The target is a protein from Tetrahymena thermophila annotated as an oxalate/formate antiporter, and the sequence used here may be just one domain of it.

Target sequence: MIQQIKKYNNLEEFKSSSLLSLQVLHIQMRKIGDEGASGLGSALANCINLSNLTLELSYNQIGAIGASGLGSALANCINLSNLTLDLGENQIGDEGASGLGSALANCINLSNLTLDLEQKQFICFGL

Starting binder, a 124-residue nanobody: QVKLEESGGGLVQAGGSLRLSCAASERLSSRTVMAWFRQAPGAEREFVAVIYGGSGFTYYADSVKGRFTISRDNAKVTVYLQMNNLKREDTAVYFCAVGLGRIISINESWYDYWGQGTQVTVSS

Backbone model:
């Protein structure tokens, strides 16, 4: 079992890396939005040898489409056994959470899943 | 201190159905993580299903997918596990668990409160 963790905090750098060689991956991104989440998902779908993934994507303004897309892309990572996904403080909503759950059901080799879906409470009472 | 009490277990023939309930001693936040685990004789406790009340997220172990459904009521004091098309392999003590940390996980170490368990026995 290879234990080298490859870490990225820049989407374009990650997308241009040797995706097929990645086994243990740690990604931390800021301000990528739904478009960035889709691009990240497309790249992750090519990481077919990935066994361990940590995605720190809190505070990225990711909506339902981005969250569902990430889940669907991860279904292509058929060797994925350990997933940590922090989507806290985004904008995924109930639709995004449901879509993510449905998509993750296709990750059939997961032995560990850790997921943060806590969303920022909308502050309309402050008026 | 939250207390959890499971019910609805029993003896059922293979192919049958049961509905488990887990009642909490007090109202739980819509943002709590609620899960079912099970333990067969001589085995380690294993994940069955999880529901996150803040967003409607659910996730199931592969061995029960398509047969079991986790749900919770609007009052947020009861979580359910509907078990259909039961198999001998589903025989176990079923435990309800609650996590207050808002982390959704298949790993039992993330759960803060546990029920005493209810026995489900599937006969052939």
């Amino acid at each position: 079992m290879i234990q080298q963790i490859k870490k990225y905090n820049n989407l374009e750098e990650f997308k241009s890396s040797s995706l097929l060689s990645l086994q243990v991956l740690h990604i931390q991104m800021r301000k990528i939005g739904d478009e960035g989440a889709s691009g990240l998902g497309s790249a992750l779908a090519n990481c077919i040898n990935l066994s361990n993934l940590t995605l720190e994507l809190s505070y990225n303004q990711i909506g339902a489409i981005g969250a569902s897309g990430l889940g669907s892309a991860l279904a292509n990572c058929i060797n994925l056994s350990n997933l940590t996904l922090d989507l806290g403080e985004n904008q995924i909503g109930d639709e995004g959470a449901s879509g993510l759950g449905s998509a993750l059901a296709n990750c059939i080799n997961l032995s560990n899943l850790t997921l943060d879906l806590e969303q920022k409470q909308f502050i309309c009472f402050g008026l | 201190q939250v207390k959890l009490e499971e019910s609805g277990g029993g003896l059922v023939q293979a192919g049958g159905s049961l509905r488990l309930s887990c009642a909490a001693s007090e109202r739980l936040s819509s943002r709590t993580v609620m899960a079912w685990f099970r333990q067969a004789p001589g085995a380690e406790r294993e994940f069955v299903a999880v529901i996150y009340g803040g967003s409607g997220f659910t996730y199931y172990a592969d061995s029960v997918k398509g047969r079991f459904t986790i749900s919770r009521d609007n009052a947020k004091v009861t979580v359910y596990l509907q078990m259909n098309n039961l198999k001998r392999e589903d025989t176990a003590v079923y435990f309800c668990a609650v996590g207050l940390g808002r982390i959704i996980s298949i790993n039992e170490s993330w759960y803060d409160y546990w029920g005493q368990g209810t026995q489900v026995t599937v006969s052939s």

The site on the target comprises a helix running from Asp94 to Ala105, a strand from Asn112 to Asp116, and neighboring loop residues, including Ile108, Leu117 and Glu118. The nanobody approaches it mainly through CDR2 and CDR3. Numbering is sequential along each chain and follows no antibody scheme.

All structures and outcomes here are computed estimates of the interface, and none has been checked by experiment. Each step mutates the current lead, the best design so far, and is compared with it.

## Step 1: p.Arg102Lys and p.Ile104Arg

This CDR3 pair scores far below the starting design. Originally, binder Arg102 forms a salt bridge with target Glu118, while Ile104 lies against target Leu115 and Leu117 and makes a backbone hydrogen bond with Leu115. The variant cannot be placed reliably on the target. A charge beside two leucines is a plausible problem, but this step cannot separate the mutations. Both are dropped.

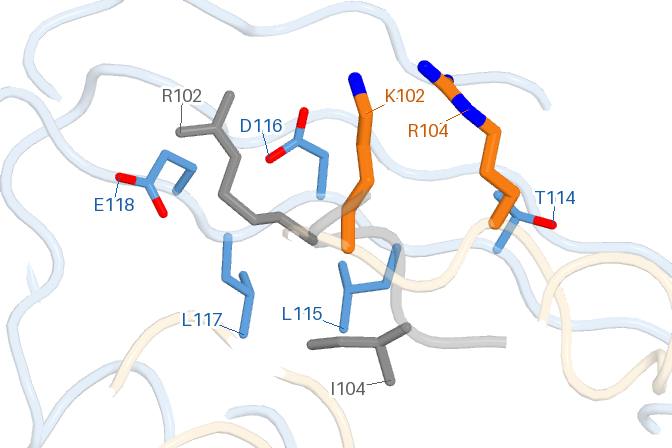
The p.Arg102Lys and p.Ile104Arg variant is overlaid on the earlier pose, with old side chains gray, new ones orange and target residues Thr114 to Glu118 blue. The close-ups each come from a single predicted structure, whose polar contacts are dashed; a bond that most other predictions lack is treated as absent in the text.

## Step 2: p.Arg102His

Histidine at this CDR3 position is computed to be favorable, and the variant becomes the current lead. Arginine's salt bridge to target Glu118 gives way to packing and hydrogen bonds with both Asp116 and Glu118, although binder Tyr52 loses its own hydrogen bond to Glu118. The compact polar ring may fit these two acidic residues better than a long, flexible side chain.

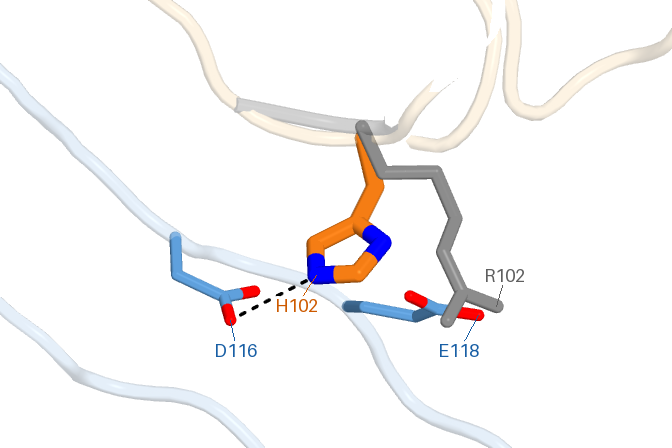
The p.Arg102His mutation is shown with target Asp116 and Glu118.

## Step 3: p.Tyr52Trp

This CDR2 mutation scores level with the current lead. Tryptophan keeps tyrosine's contact with target Leu117 and also reaches Glu118. There seems to be room for the larger ring but no advantage in it, so Tyr52 stays.

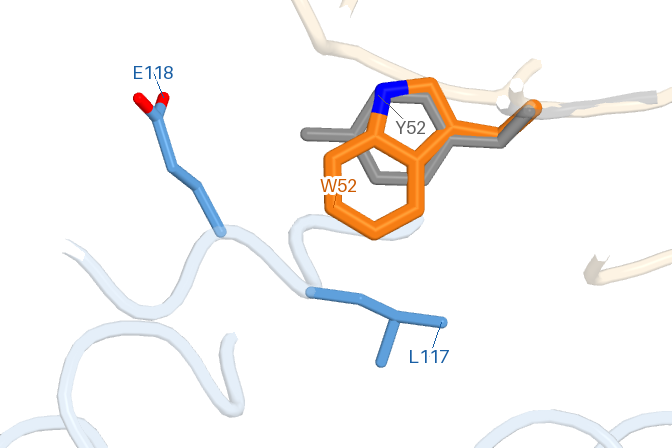
The p.Tyr52Trp mutation is shown beside target Leu117 and Glu118.

## Step 4: p.Ser55Ile

The computed effect of p.Ser55Ile in CDR2 is neutral. Serine only grazes target Asp94, Ala97 and Leu117, whereas isoleucine rests against Gly93, Ala97 and Leu117. The added hydrophobic contact brings no evident gain and is not carried forward.

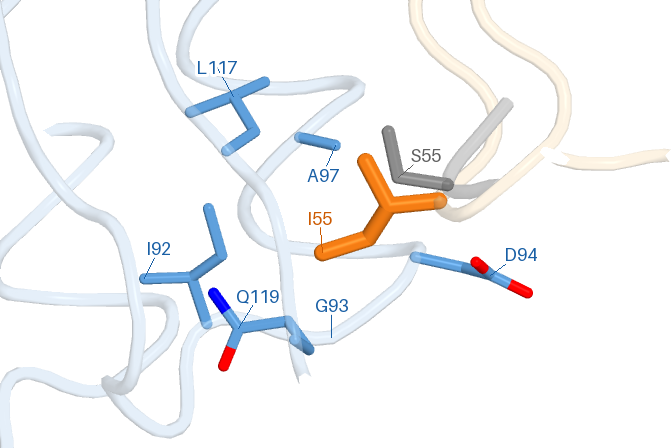
The p.Ser55Ile mutation is shown near target Gly93, Asp94, Ala97 and Leu117.

## Step 5: p.Arg31Tyr and p.Ser105Leu

Together these mutations are computed to be strongly unfavorable. In the current lead, Arg31 of CDR1 forms a salt bridge with target Glu118, and Ser105 of CDR3 hydrogen-bonds to the backbone of target Leu113. The variant yields no trustworthy complex. Lost charge pairing or crowding by leucine could be responsible, and neither mutation is kept.

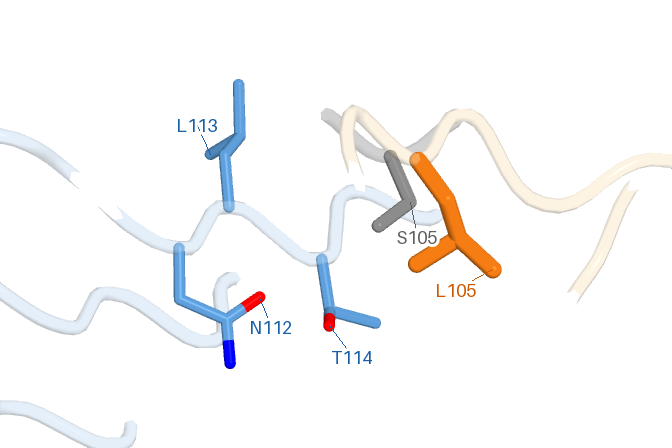
The p.Ser105Leu mutation is shown with target Asn112, Leu113 and Thr114.

## Step 6: p.Ile104Arg

On its own, p.Ile104Arg scores far below the current lead and is discarded. Isoleucine sits against target Leu115 and Leu117, and with arginine no dependable binding arrangement emerges. This hydrophobic patch probably cannot accommodate a long, charged side chain. The mutation could therefore account for step 1, leaving the effect of Lys102 unknown.

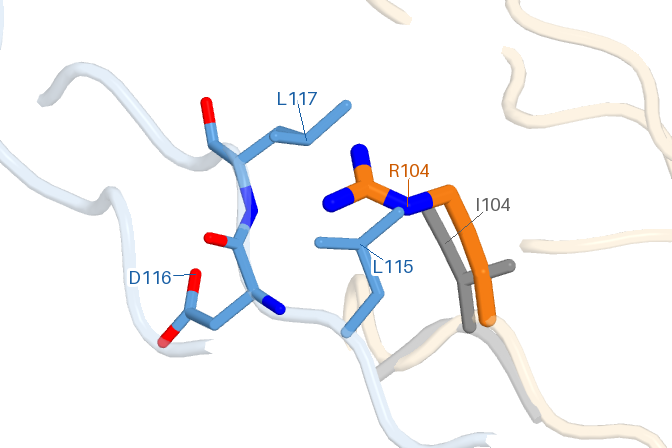
The p.Ile104Arg variant is superimposed on the earlier pose beside target Leu115, Asp116 and Leu117.

## Step 7: p.Phe57Thr

Threonine at this CDR2 position is computed to be highly unfavorable. Binder Phe57 spans target Ala97 and Gly101 on the helix and Leu115 and Leu117 alongside it, while the variant's placement is uncertain. Threonine is probably too small to cover this nonpolar surface. Phe57 remains.

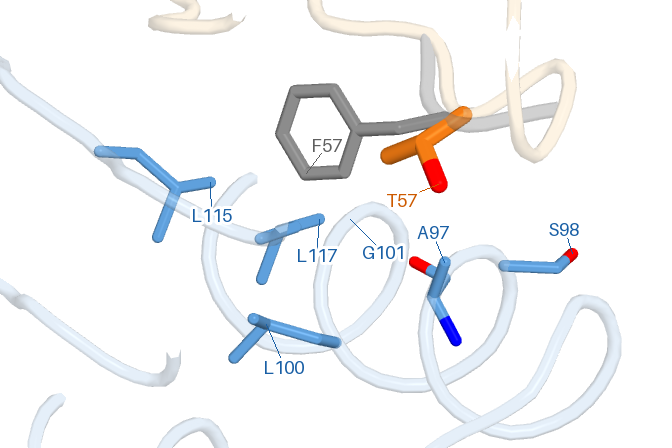
The p.Phe57Thr variant is laid over the earlier pose near target Ala97, Gly101, Leu115 and Leu117.

## Step 8: p.Gly56Pro

With proline at this CDR2 position, the design scores above the current lead and replaces it. Glycine makes only glancing contact with target Asp94. Proline packs against that residue, and its backbone accepts a hydrogen bond from target Ser98. The ring may also steady the loop next to binder Phe57.

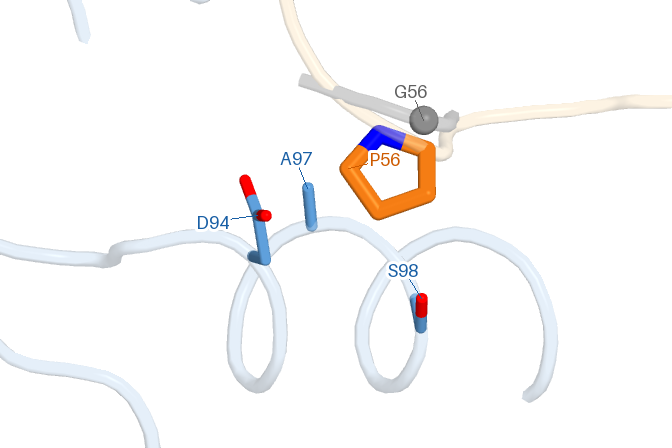
The p.Gly56Pro mutation is shown with target Asp94, Ala97 and Ser98.

## Step 9: p.Ser105Ala

This CDR3 mutation leaves the computed standing essentially unchanged. Serine's hydrogen bond to the backbone of target Leu113 disappears, and alanine just brushes Leu113 and Thr114. That bond appears dispensable, so its loss alone is unlikely to explain step 5. The current lead keeps Ser105.

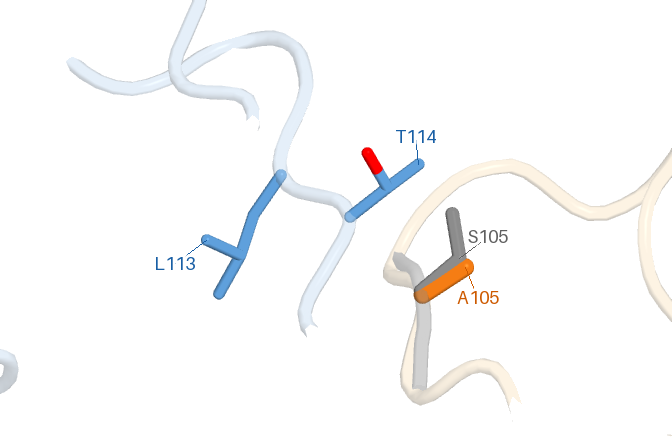
The p.Ser105Ala mutation is shown next to target Leu113 and Thr114.

## Step 10: p.Tyr52Phe

Removing the hydroxyl from this CDR2 residue is computed to be unfavorable. In the current lead's model, Tyr52 again hydrogen-bonds to target Glu118 while touching Leu117. Phenylalanine preserves only the Leu117 contact and is set aside. Since tryptophan was tolerated earlier, the position may prefer a ring with a polar group that can reach Glu118.

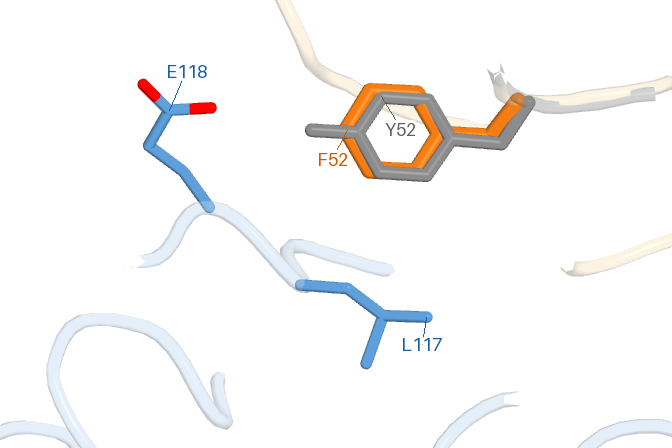
The p.Tyr52Phe mutation is shown alongside target Leu117 and Glu118.

## Step 11: p.Tyr52Asp

Aspartate at the same position scores below the current lead. It scarcely reaches target Leu117 and loses the hydrogen bond to Glu118, and a gained contact between binder Phe57 and target Ala97 does not compensate. Losing the ring and placing a negative charge near Glu118 may both contribute. Tyr52 is retained.

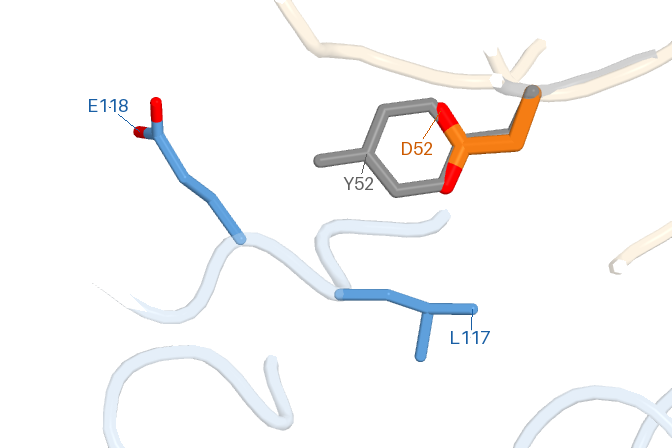
The p.Tyr52Asp mutation is shown near target Leu117 and Glu118.

## Step 12: p.Gly53Leu and p.Gly101Arg

This pair, in CDR2 and CDR3 respectively, is computed to be favorable, and both mutations enter the current lead. Neither binder position touches the target consistently before or after, so the contacts do not explain the gain. Replacing glycines might restrict loop motion, but that is conjecture, and neither mutation can be credited individually.

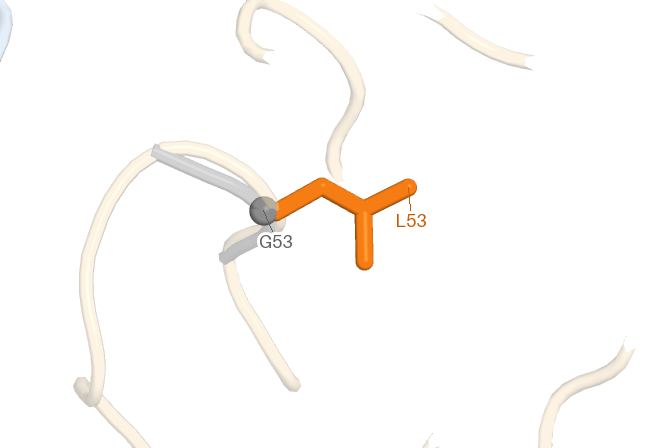
The p.Gly53Leu mutation is shown with no target residue close enough to be drawn.

## Step 13: p.Phe57Val

Valine at this CDR2 position scores far below the current lead and is not adopted. Phenylalanine here covers target Ala97, Leu100, Gly101, Leu104, Leu115 and Leu117, of which valine keeps only Ala97.

The rest of the interface shifts too. Binder Tyr52 and Pro56 lose their packing on target Leu117 and Asp94, binder Arg31 moves from Glu118 to Gln119, and His102 gains a backbone hydrogen bond with Leu117. Taken with the threonine result, this suggests that a small side chain cannot anchor the loop, even a hydrophobic one.

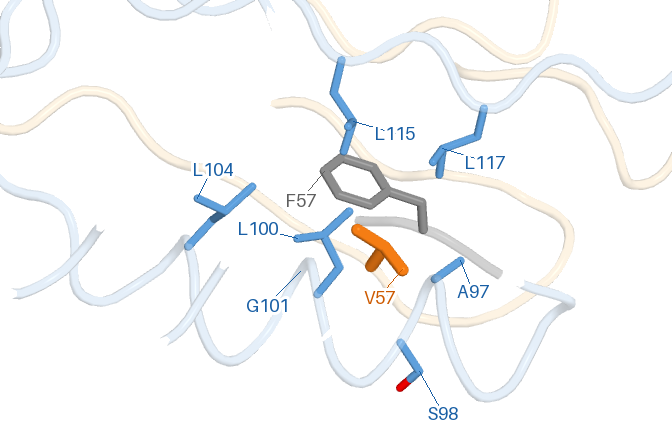
The p.Phe57Val mutation is shown among target Ala97, Leu100, Gly101, Leu104, Leu115 and Leu117.

## Step 14: p.Ser55Gly and p.Thr58Val

These CDR2 mutations are jointly computed to be unfavorable. Binder position 55 loses its faint contacts with target Ala97 and Leu117 but still skims Asp94, and position 58 grazes target Gly101 as before. Binder His102 gains a hydrogen bond to Glu118 that the current lead's model lacks. Such small differences do not clearly explain the decline, and both mutations are dropped.

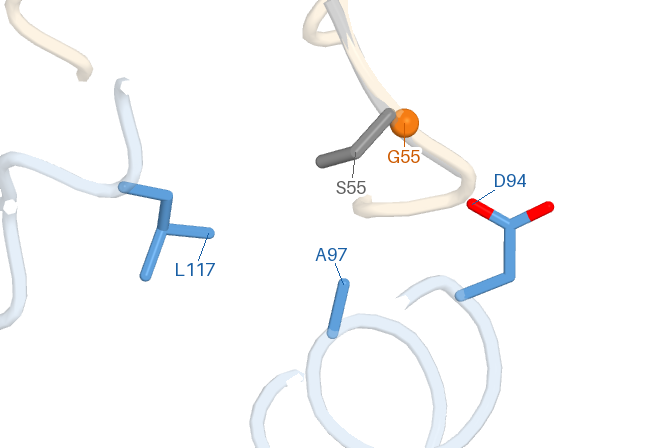
The p.Ser55Gly mutation is shown with target Asp94, Ala97 and Leu117.

## Step 15: p.Tyr52Trp and p.His102Arg

The combination scores far below the current lead, which stays in place. Tryptophan again touches target Glu118 as well as Leu117. Arginine replaces histidine's hydrogen bond to Asp116 with salt bridges to Asp116 and Glu118, but it also approaches the positively charged target Lys120. Binder Phe57 loses contact with target Leu104.

Steps 2 and 3 make arginine the likelier cause, although neither mutation is tested alone on this lead. Extra salt bridges evidently do not guarantee a better predicted interface.

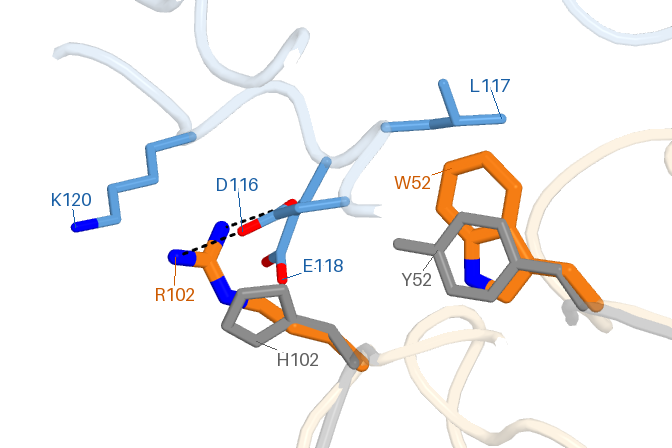
The p.Tyr52Trp and p.His102Arg mutations are shown with target Asp116, Leu117, Glu118 and Lys120.

## The final design

The best design comes from step 12 and carries p.Gly53Leu, p.Gly56Pro, p.Gly101Arg and p.Arg102His. It scores far above the starting nanobody, and its interface is predicted with confidence.

Final sequence: QVKLEESGGGLVQAGGSLRLSCAASERLSSRTVMAWFRQAPGAEREFVAVIYLGSPFTYYADSVKGRFTISRDNAKVTVYLQMNNLKREDTAVYFCAVGLRHIISINESWYDYWGQGTQVTVSS

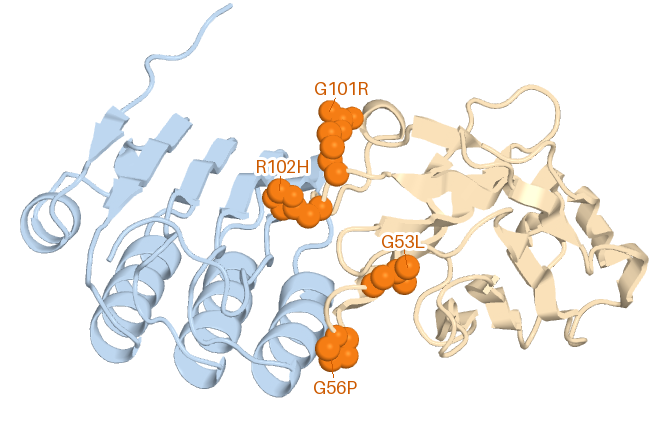
The whole final complex is shown with the target pale blue, the binder pale orange and the side chains that differ from the start as orange spheres.

## What the predictions favor

The predictions favor hydrophobic coverage of the target's leucine-rich surface. Binder position 57 needs a large ring such as phenylalanine between helix and strand, and position 104 suits isoleucine against target Leu115 and Leu117. Binder Ile104 and Ile106 also pair through their backbones with target Leu115 and Leu113. Binder Tyr59, Asp62, Lys65, Ile103 and Trp110 extend the interface, though none is varied here.

Near target Asp116 and Glu118, the models prefer histidine at binder position 102 and tyrosine at 52, with Arg31 retaining its salt bridge. Proline is favored at 56, against target Asp94, and Leu53 with Arg101 helps as a pair for reasons that remain unclear. Isoleucine at 55 and alanine at 105 are tolerated without benefit.

The changes to avoid are small side chains at 57, arginine at 104, phenylalanine or aspartate at 52, and probably a return to arginine at 102. The pairs Tyr31 with Leu105 and Gly55 with Val58 are also disfavored.